The target was the RlpA-like protein double-psi beta-barrel domain-containing protein from Pleosporales.

Target sequence: MTVYDNTGAPGACGVNLTDDMLVVAIAQSAWDAKGGSTYNVMTGASSNPWCGTEIEVKYNGASVKAKILDLCPGCKGPDDVDLSRGAWKALGLTEATRLKASWSVV

Starting antibody Fv, numbered sequentially along each chain: VH: EVQLVQSGAEVKKPGSSVKVSCKASGGTFRERPTSWVRQAPGQGLEWMGGIFLIYGVTNYAQKFQGRVTITADESTSTAYMELSSLRSEDTAVYYCARGPKDDNGELISWGQGTLVTVSS VL: NFMLTQPHSVSESPGKTVTISCTRSSGSIGSNYVYWYQQRPGSAPTTVIYRNSNRPSGVPDRFSGSIDSSSNSASLTISGLKTEDEADYYCQSWDSSTNSTVFGGGTKLTVL

Structure prediction before any mutation:
Amino acid sequence: MTVYDNTGAPGACGVNLTDDMLVVAIAQSAWDAKGGSTYNVMTGASSNPWCGTEIEVKYNGASVKAKILDLCPGCKGPDDVDLSRGAWKALGLTEATRLKASWSVV
Amino acid sequence: EVQLVQSGAEVKKPGSSVKVSCKASGGTFRERPTSWVRQAPGQGLEWMGGIFLIYGVTNYAQKFQGRVTITADESTSTAYMELSSLRSEDTAVYYCARGPKDDNGELISWGQGTLVTVSS
Amino acid sequence: NFMLTQPHSVSESPGKTVTISCTRSSGSIGSNYVYWYQQRPGSAPTTVIYRNSNRPSGVPDRFSGSIDSSSNSASLTISGLKTEDEADYYCQSWDSSTNSTVFGGGTKLTVL
């Protein structure tokens, strides 16, 4: 898992994302393997069946519940996730680095 | 700021076709979707279809499937809607509408409208 | 496709508050964002609410949007009505199962 910044712009699920929100971006391969992506030709929104799914991320005895609301094109493994600053902070973390964690659908 | 300029009004006979253009300014043509929405006299808004070039998507409303063709020319930043087998019921103002660049949803830009009159 | 049902017309006096409903026939109103458009006679539509409850820059704060899961509807509320608010109003949502845009039938607002 890694951490990324959000500036209020929409993520891949069409929701404006801020650093305070508990959000996860999933790997492109997981997004594609799920199938069922939609692209709104009226508003420009994108979506995927992963969007809105709540997961629990566990690291070093800490955990956080967060929603999949974004896509991480740079995530190499299909289970790799990129956490919002809020989700990262909820795990007791501040330094941007790559860490090994587990997560499951709630 | 995006501006959309549509082609001029047209008078058509039943059974013919019409092709309406919508020229966009302001860049990022591929990244913004274009929909076509019509409005018959005294009636509401009716979505016909749209195109989203960056994703390679073209969608049509079921009602118009088989009669409508929506295309775009990136080199001229122009979207097109062609409606075939015209009937008197197709008399309407035809609007193009373009969604926002980054899916922020703030503004959908609308063209000025193109009146198409179908009469014998 | 699902349908979005709006009242055909509503009227209210200047300075009062009006609410225009937009009821979804099947599936949840919360499944996709609702947009609201204002159309004055002879003009193209303009956005007054995007993504359920957000106002574009330049739209007065007396315009507000909301979602009610229990009635499966969206609402446009206009407080402090002014004569310039007299227009047609449309709600719009996306049907992701058919990749289609759905408009409500429109509501004529008269300010008496």

Every structure and binding effect described here was computed, and none was measured.

## Step 1: Heavy-chain P33H

We began with heavy-chain P33H, which was predicted to bind far worse than the start. This CDR-H1 proline had rested against target V41 and G44. With histidine, the antibody could not be placed reliably, so we could only suspect that the larger, polar ring fitted poorly.

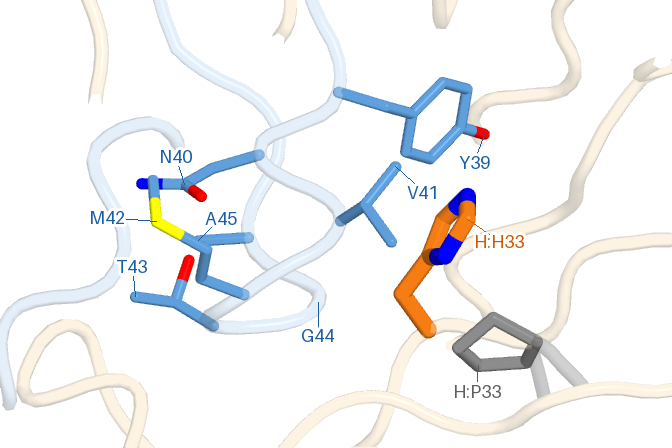
Heavy-chain P33H beside target V41 and G44, with the old side chain gray, the new one orange and target residues blue. In every panel, a dashed line is a polar contact in that particular model; the text follows the consensus of the predictions, so the two can differ.

## Step 2: Heavy-chain P33L

Heavy-chain P33L was also a far poorer predicted binder. Leucine kept the position nonpolar, yet gave no dependable pose. Taken together, the two swaps suggested that proline's compact shape or rigid backbone mattered beside target V41.

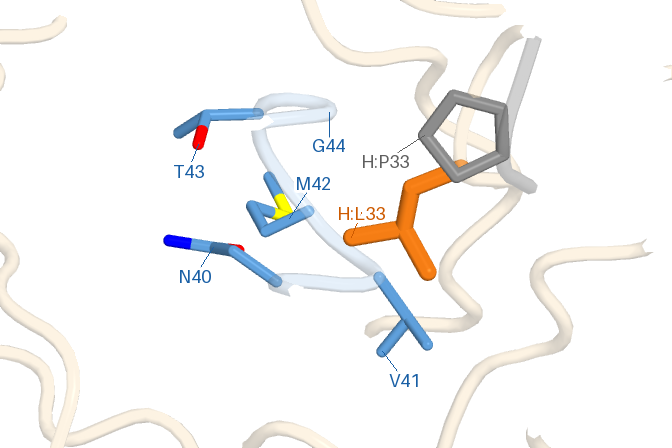
Heavy-chain P33L, overlaid on the earlier pose, near target V41 and G44.

## Step 3: Heavy-chain S35Y

Further along CDR-H1, heavy-chain S35Y was predicted to bind much worse. Serine had hydrogen-bonded to the backbone of target V41 while touching M42. Tyrosine's placement was uncertain, but its hydroxyl, at the far end of a bulky ring, was unlikely to serve the same role.

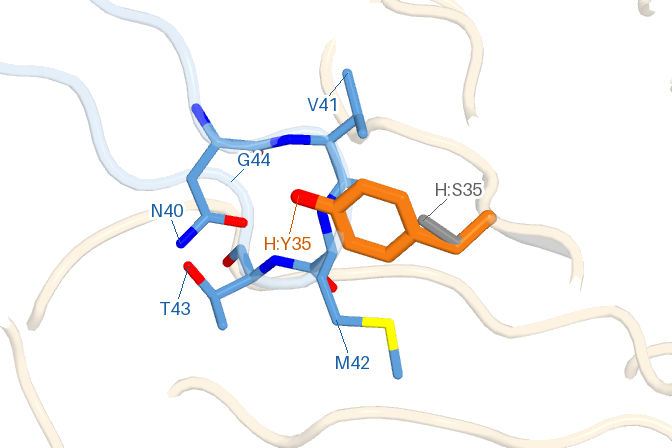
Heavy-chain S35Y, overlaid on the earlier pose, near target V41 and M42.

## Step 4: Heavy-chain N59F and D103L

Combining heavy-chain N59F and D103L gave a poorer predicted binder. The CDR-H2 asparagine had grazed target Y39 and V41, and the CDR-H3 aspartate had leaned on target A45. Both swaps added hydrophobic surface, but no trustworthy pose showed where it went. The start remained the current lead.

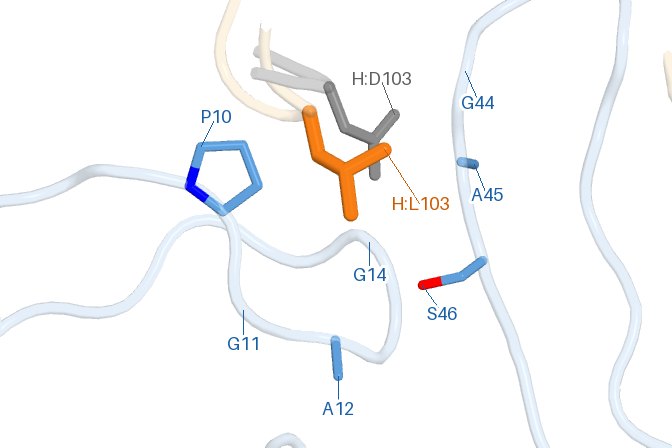
Heavy-chain D103L, overlaid on the earlier pose, near target P10 and A45.

## Step 5: Heavy-chain N59A, light-chain S31V

With heavy-chain N59A and light-chain S31V, the antibody was predicted to bind better. Alanine settled against target V41, which asparagine had only brushed. In CDR-L1, valine met target G52, where serine had made no lasting contact.

Elsewhere, light-chain Y33 reached target G14 and light-chain W94 reached target T38 and A45, while heavy-chain P33 left target G44. Small nonpolar side chains may have allowed a closer fit, though neither swap could be credited alone. Both were carried forward in the current lead.

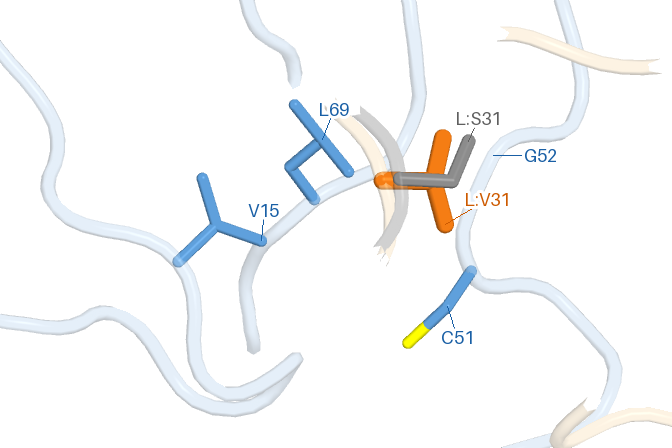
Light-chain S31V near target C51 and G52, with the old binder overlaid on the new pose.

## Step 6: Heavy-chain Y55K, light-chain Y35S

Heavy-chain Y55K with light-chain Y35S left predicted binding about the same. Lysine lay against target Y39 as tyrosine had, plausibly using its hydrocarbon stem, while serine gave up the contact with target T43. Neither ring seemed essential, but the swaps were not kept.

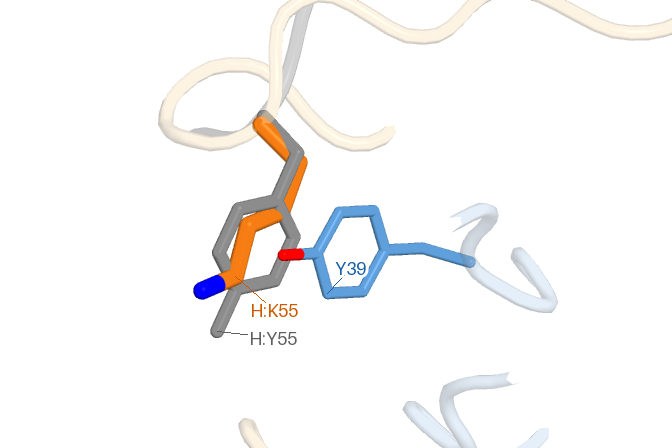
Heavy-chain Y55K beside target Y39.

## Step 7: Heavy-chain G50D, light-chain T101L

Next came heavy-chain G50D with light-chain T101L, a far poorer predicted binder than the current lead. Glycine had skimmed target V41, and threonine had touched target M42. The new arrangement was unresolved. A charge beside nonpolar valine could have been costly, as could crowding the methionine with leucine.

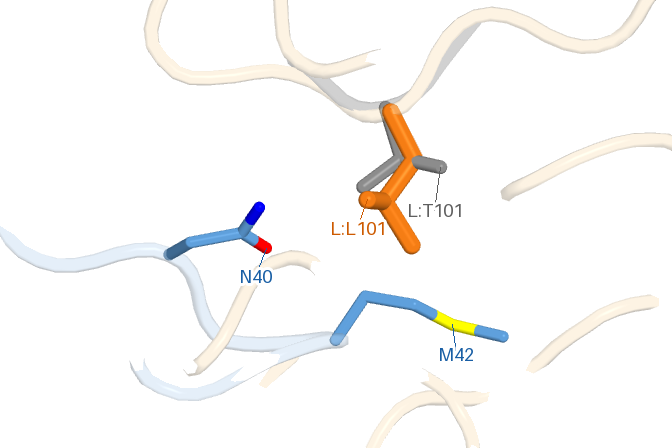
Light-chain T101L, overlaid on the earlier pose, near target N40 and M42.

## Step 8: Heavy-chain G99Q

Heavy-chain G99Q, in CDR-H3, was predicted to bind far worse. Glycine had been just within reach of target M42, and glutamine yielded no convincing complex. The loop may have needed the space or backbone freedom that glycine provides.

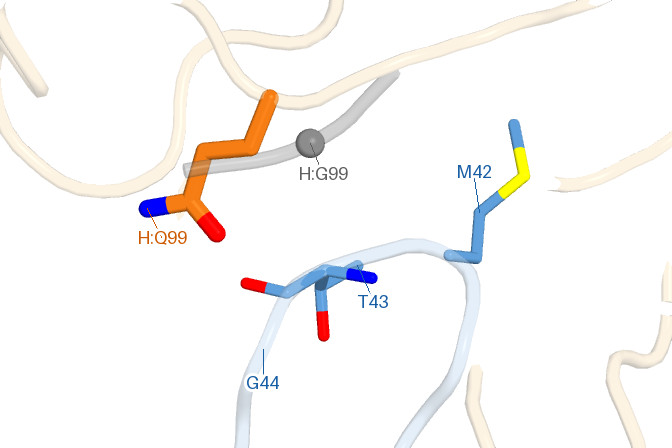
Heavy-chain G99Q, overlaid on the earlier pose, near target M42 and T43.

## Step 9: Light-chain Y33S

Light-chain Y33S produced a far better predicted binder. The CDR-L1 tyrosine had covered target G14 and V15 and hydrogen-bonded to N16. Serine instead bonded to the backbone of target G14.

Meanwhile, light-chain R51 in CDR-L2 gained contact with target P10 and hydrogen bonds to target N16, including a backbone bond, although light-chain W94 lost target T38. Removing the ring apparently let the neighboring loop engage this polar patch. The swap joined the previous two in the current lead.

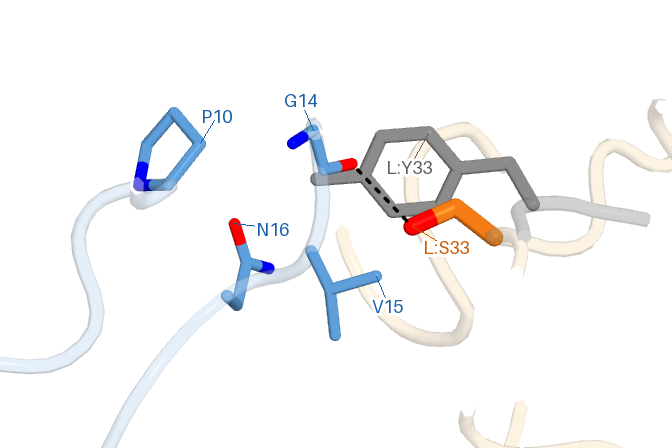
Light-chain Y33S among target P10, G14, V15 and N16.

## Step 10: Heavy-chain S35L

Back in CDR-H1, heavy-chain S35L was predicted to bind much worse. No reliable pose emerged, but leucine's side chain could not have replaced serine's hydrogen bond to the target V41 backbone. Like tyrosine earlier, it pointed to a need for something small and polar.

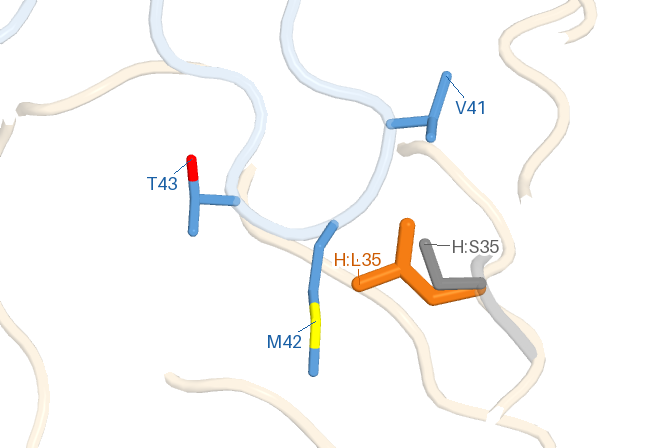
Heavy-chain S35L, overlaid on the earlier pose, near target V41 and M42.

## Step 11: Heavy-chain D103R, light-chain V31D

Heavy-chain D103R and light-chain V31D together made a far poorer predicted binder. Arginine brushed the target around P10 and G44, where the aspartate by now had no stable contact. Light-chain D31 traded valine's packing against target G52 for a salt bridge to target K67.

Heavy-chain T34 and G99 even gained backbone hydrogen bonds to target V41 and M42, respectively. These contacts did not explain the decline.

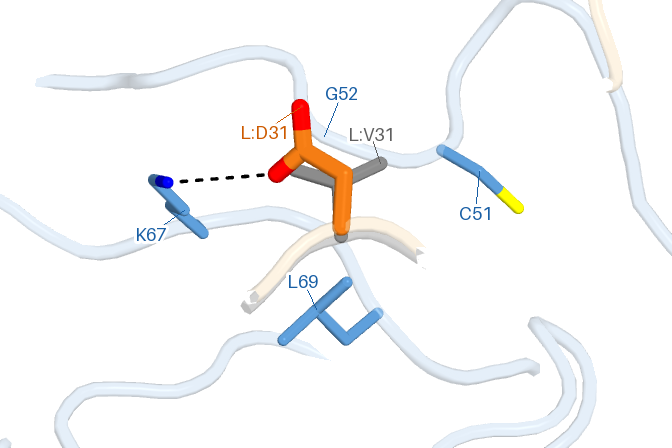
Light-chain V31D near target G52 and K67.

## Step 12: Heavy-chain G99V, light-chain N54Y

Pairing heavy-chain G99V with light-chain N54Y gave a design predicted to bind far worse. Valine pressed against target T43, whereas glycine had grazed M42. Tyrosine kept asparagine's hydrogen bond to target N16 and added packing, but the backbone bond between light-chain R51 and that residue disappeared. Either swap could have been responsible, though step 8 had already cast doubt on replacing this glycine.

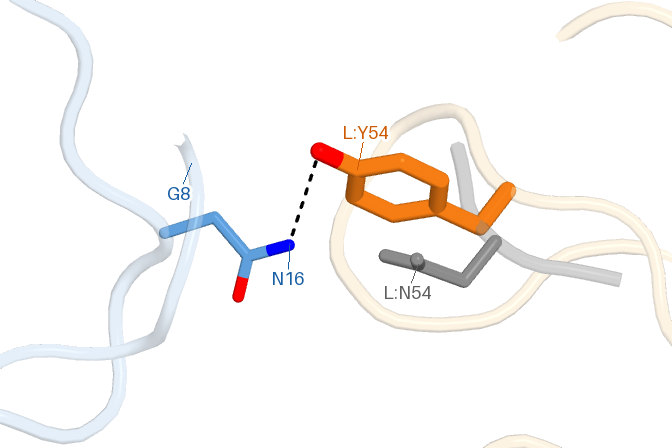
Light-chain N54Y near target G8 and N16.

## Step 13: Heavy-chain F52W, light-chain V31D

Heavy-chain F52W with light-chain V31D was a much poorer predicted binder. Tryptophan retained phenylalanine's contacts with target Y39 and G44 and added V41 and A45. The aspartate, however, lost valine's hold on target G52 and found no steady partner.

Light-chain S33 also lost its bond to target G14, and light-chain R51 lost target P10 and the backbone bond with N16. Extra heavy-chain packing seemingly could not offset a loosened light chain.

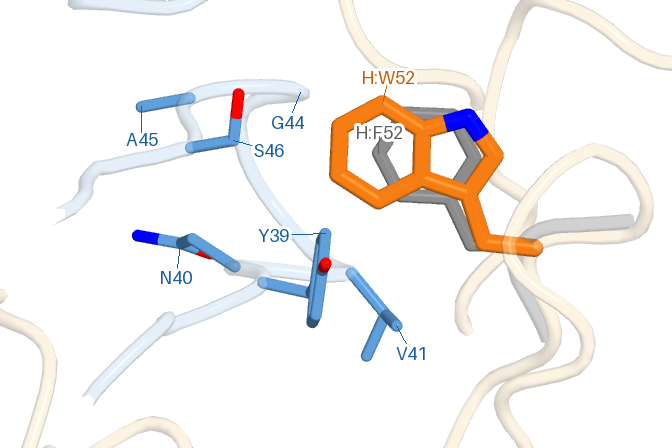
Heavy-chain F52W near target Y39, V41 and G44, with the old binder overlaid on the new pose.

## Step 14: Heavy-chain A97W

At the base of CDR-H3, heavy-chain A97W was predicted to bind far worse. Tryptophan packed against target M42, which alanine had scarcely reached. Yet light-chain W94 lost target A45, and light-chain N99 lost its hydrogen bond to the target Y39 backbone. The bulk may have nudged the target away from CDR-L3.

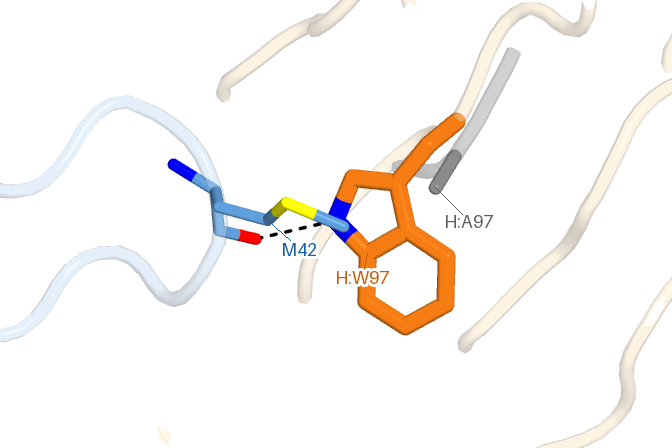
Heavy-chain A97W beside target M42.

## Step 15: Light-chain S33D

Light-chain S33D gave a far poorer predicted binder. Aspartate lost serine's bond to the target G14 backbone and only grazed V15. Light-chain R51 and N54 also lost hydrogen bonding to target N16. Unlike a hydroxyl, a charged carboxylate cannot donate a hydrogen bond, which may have unsettled this network.

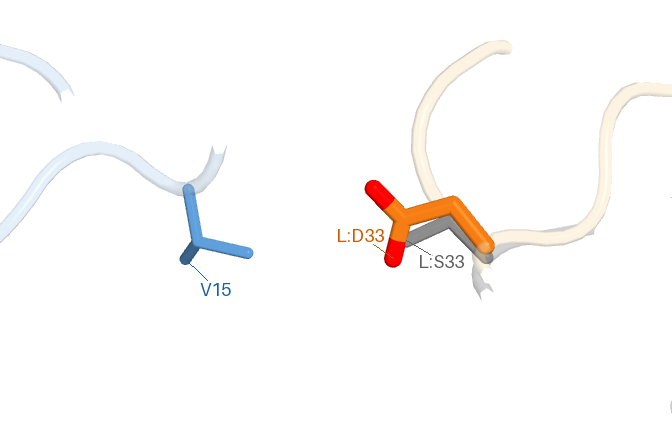
Light-chain S33D beside target V15, with the old binder overlaid on the new pose.

## Step 16: Light-chain S33F and W94E

With light-chain S33F and W94E, the design was predicted to bind much worse. Phenylalanine touched target G14 without serine's hydrogen bond. In CDR-L3, tryptophan had spanned target Y39, N40 and A45 through S47, whereas glutamate kept only N40.

New contacts formed with target M42 and N40, but light-chain R51 and N54 again lost bonds to target N16. Both swaps plausibly contributed, and neither was kept.

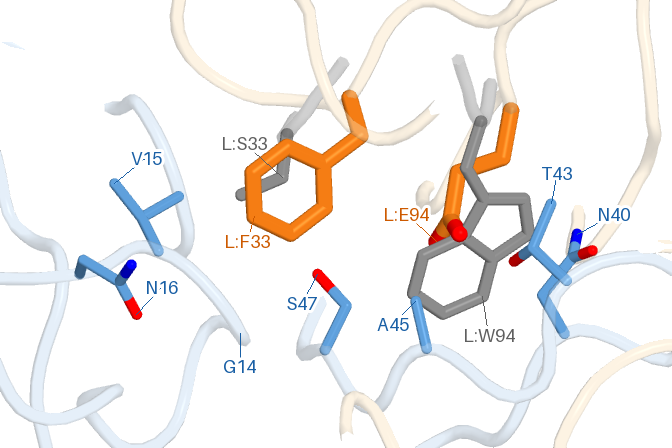
Light-chain S33F and W94E near target G14, N16, N40 and A45.

## What this target wants

The best design overall came from step 9 and carried heavy-chain N59A, light-chain S31V and light-chain Y33S. It was predicted to bind far better than the start, with a confidently modelled interface.

Final sequence: VH: EVQLVQSGAEVKKPGSSVKVSCKASGGTFRERPTSWVRQAPGQGLEWMGGIFLIYGVTAYAQKFQGRVTITADESTSTAYMELSSLRSEDTAVYYCARGPKDDNGELISWGQGTLVTVSS VL: NFMLTQPHSVSESPGKTVTISCTRSSGSIGVNSVYWYQQRPGSAPTTVIYRNSNRPSGVPDRFSGSIDSSSNSASLTISGLKTEDEADYYCQSWDSSTNSTVFGGGTKLTVL

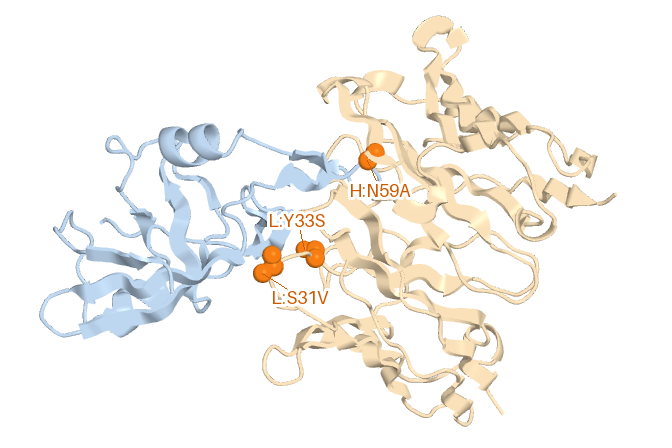
The final complex, with the target pale blue, the binder pale orange and the side chains changed from the start as orange spheres.

The predictions favored a snug, largely nonpolar enclosure for target V41 and M42. Heavy-chain P33, W47, V57 and A59 surrounded the valine, while heavy-chain V37 and W110 and light-chain F103 met the methionine. Small, polar heavy-chain S35 secured the backbone. Alongside, the aromatic rings of heavy-chain F52 and light-chain W94 covered target Y39 and its surroundings.

Around target G14 and N16, they favored hydrogen bonding, with a small hydroxyl at light-chain position 33 supported by light-chain R51 and N54. Nonpolar light-chain V31 suited the surface at target G52.

They argued against larger side chains at heavy-chain positions 33, 35, 97 and 99, and against aspartate or an aromatic ring at light-chain position 33. Acidic residues at light-chain positions 31 and 94 and heavy-chain position 50 also fared poorly, though only tested in pairs. Overall, the predictions favored side chains that let both antibody chains stay seated over those that simply added contacts.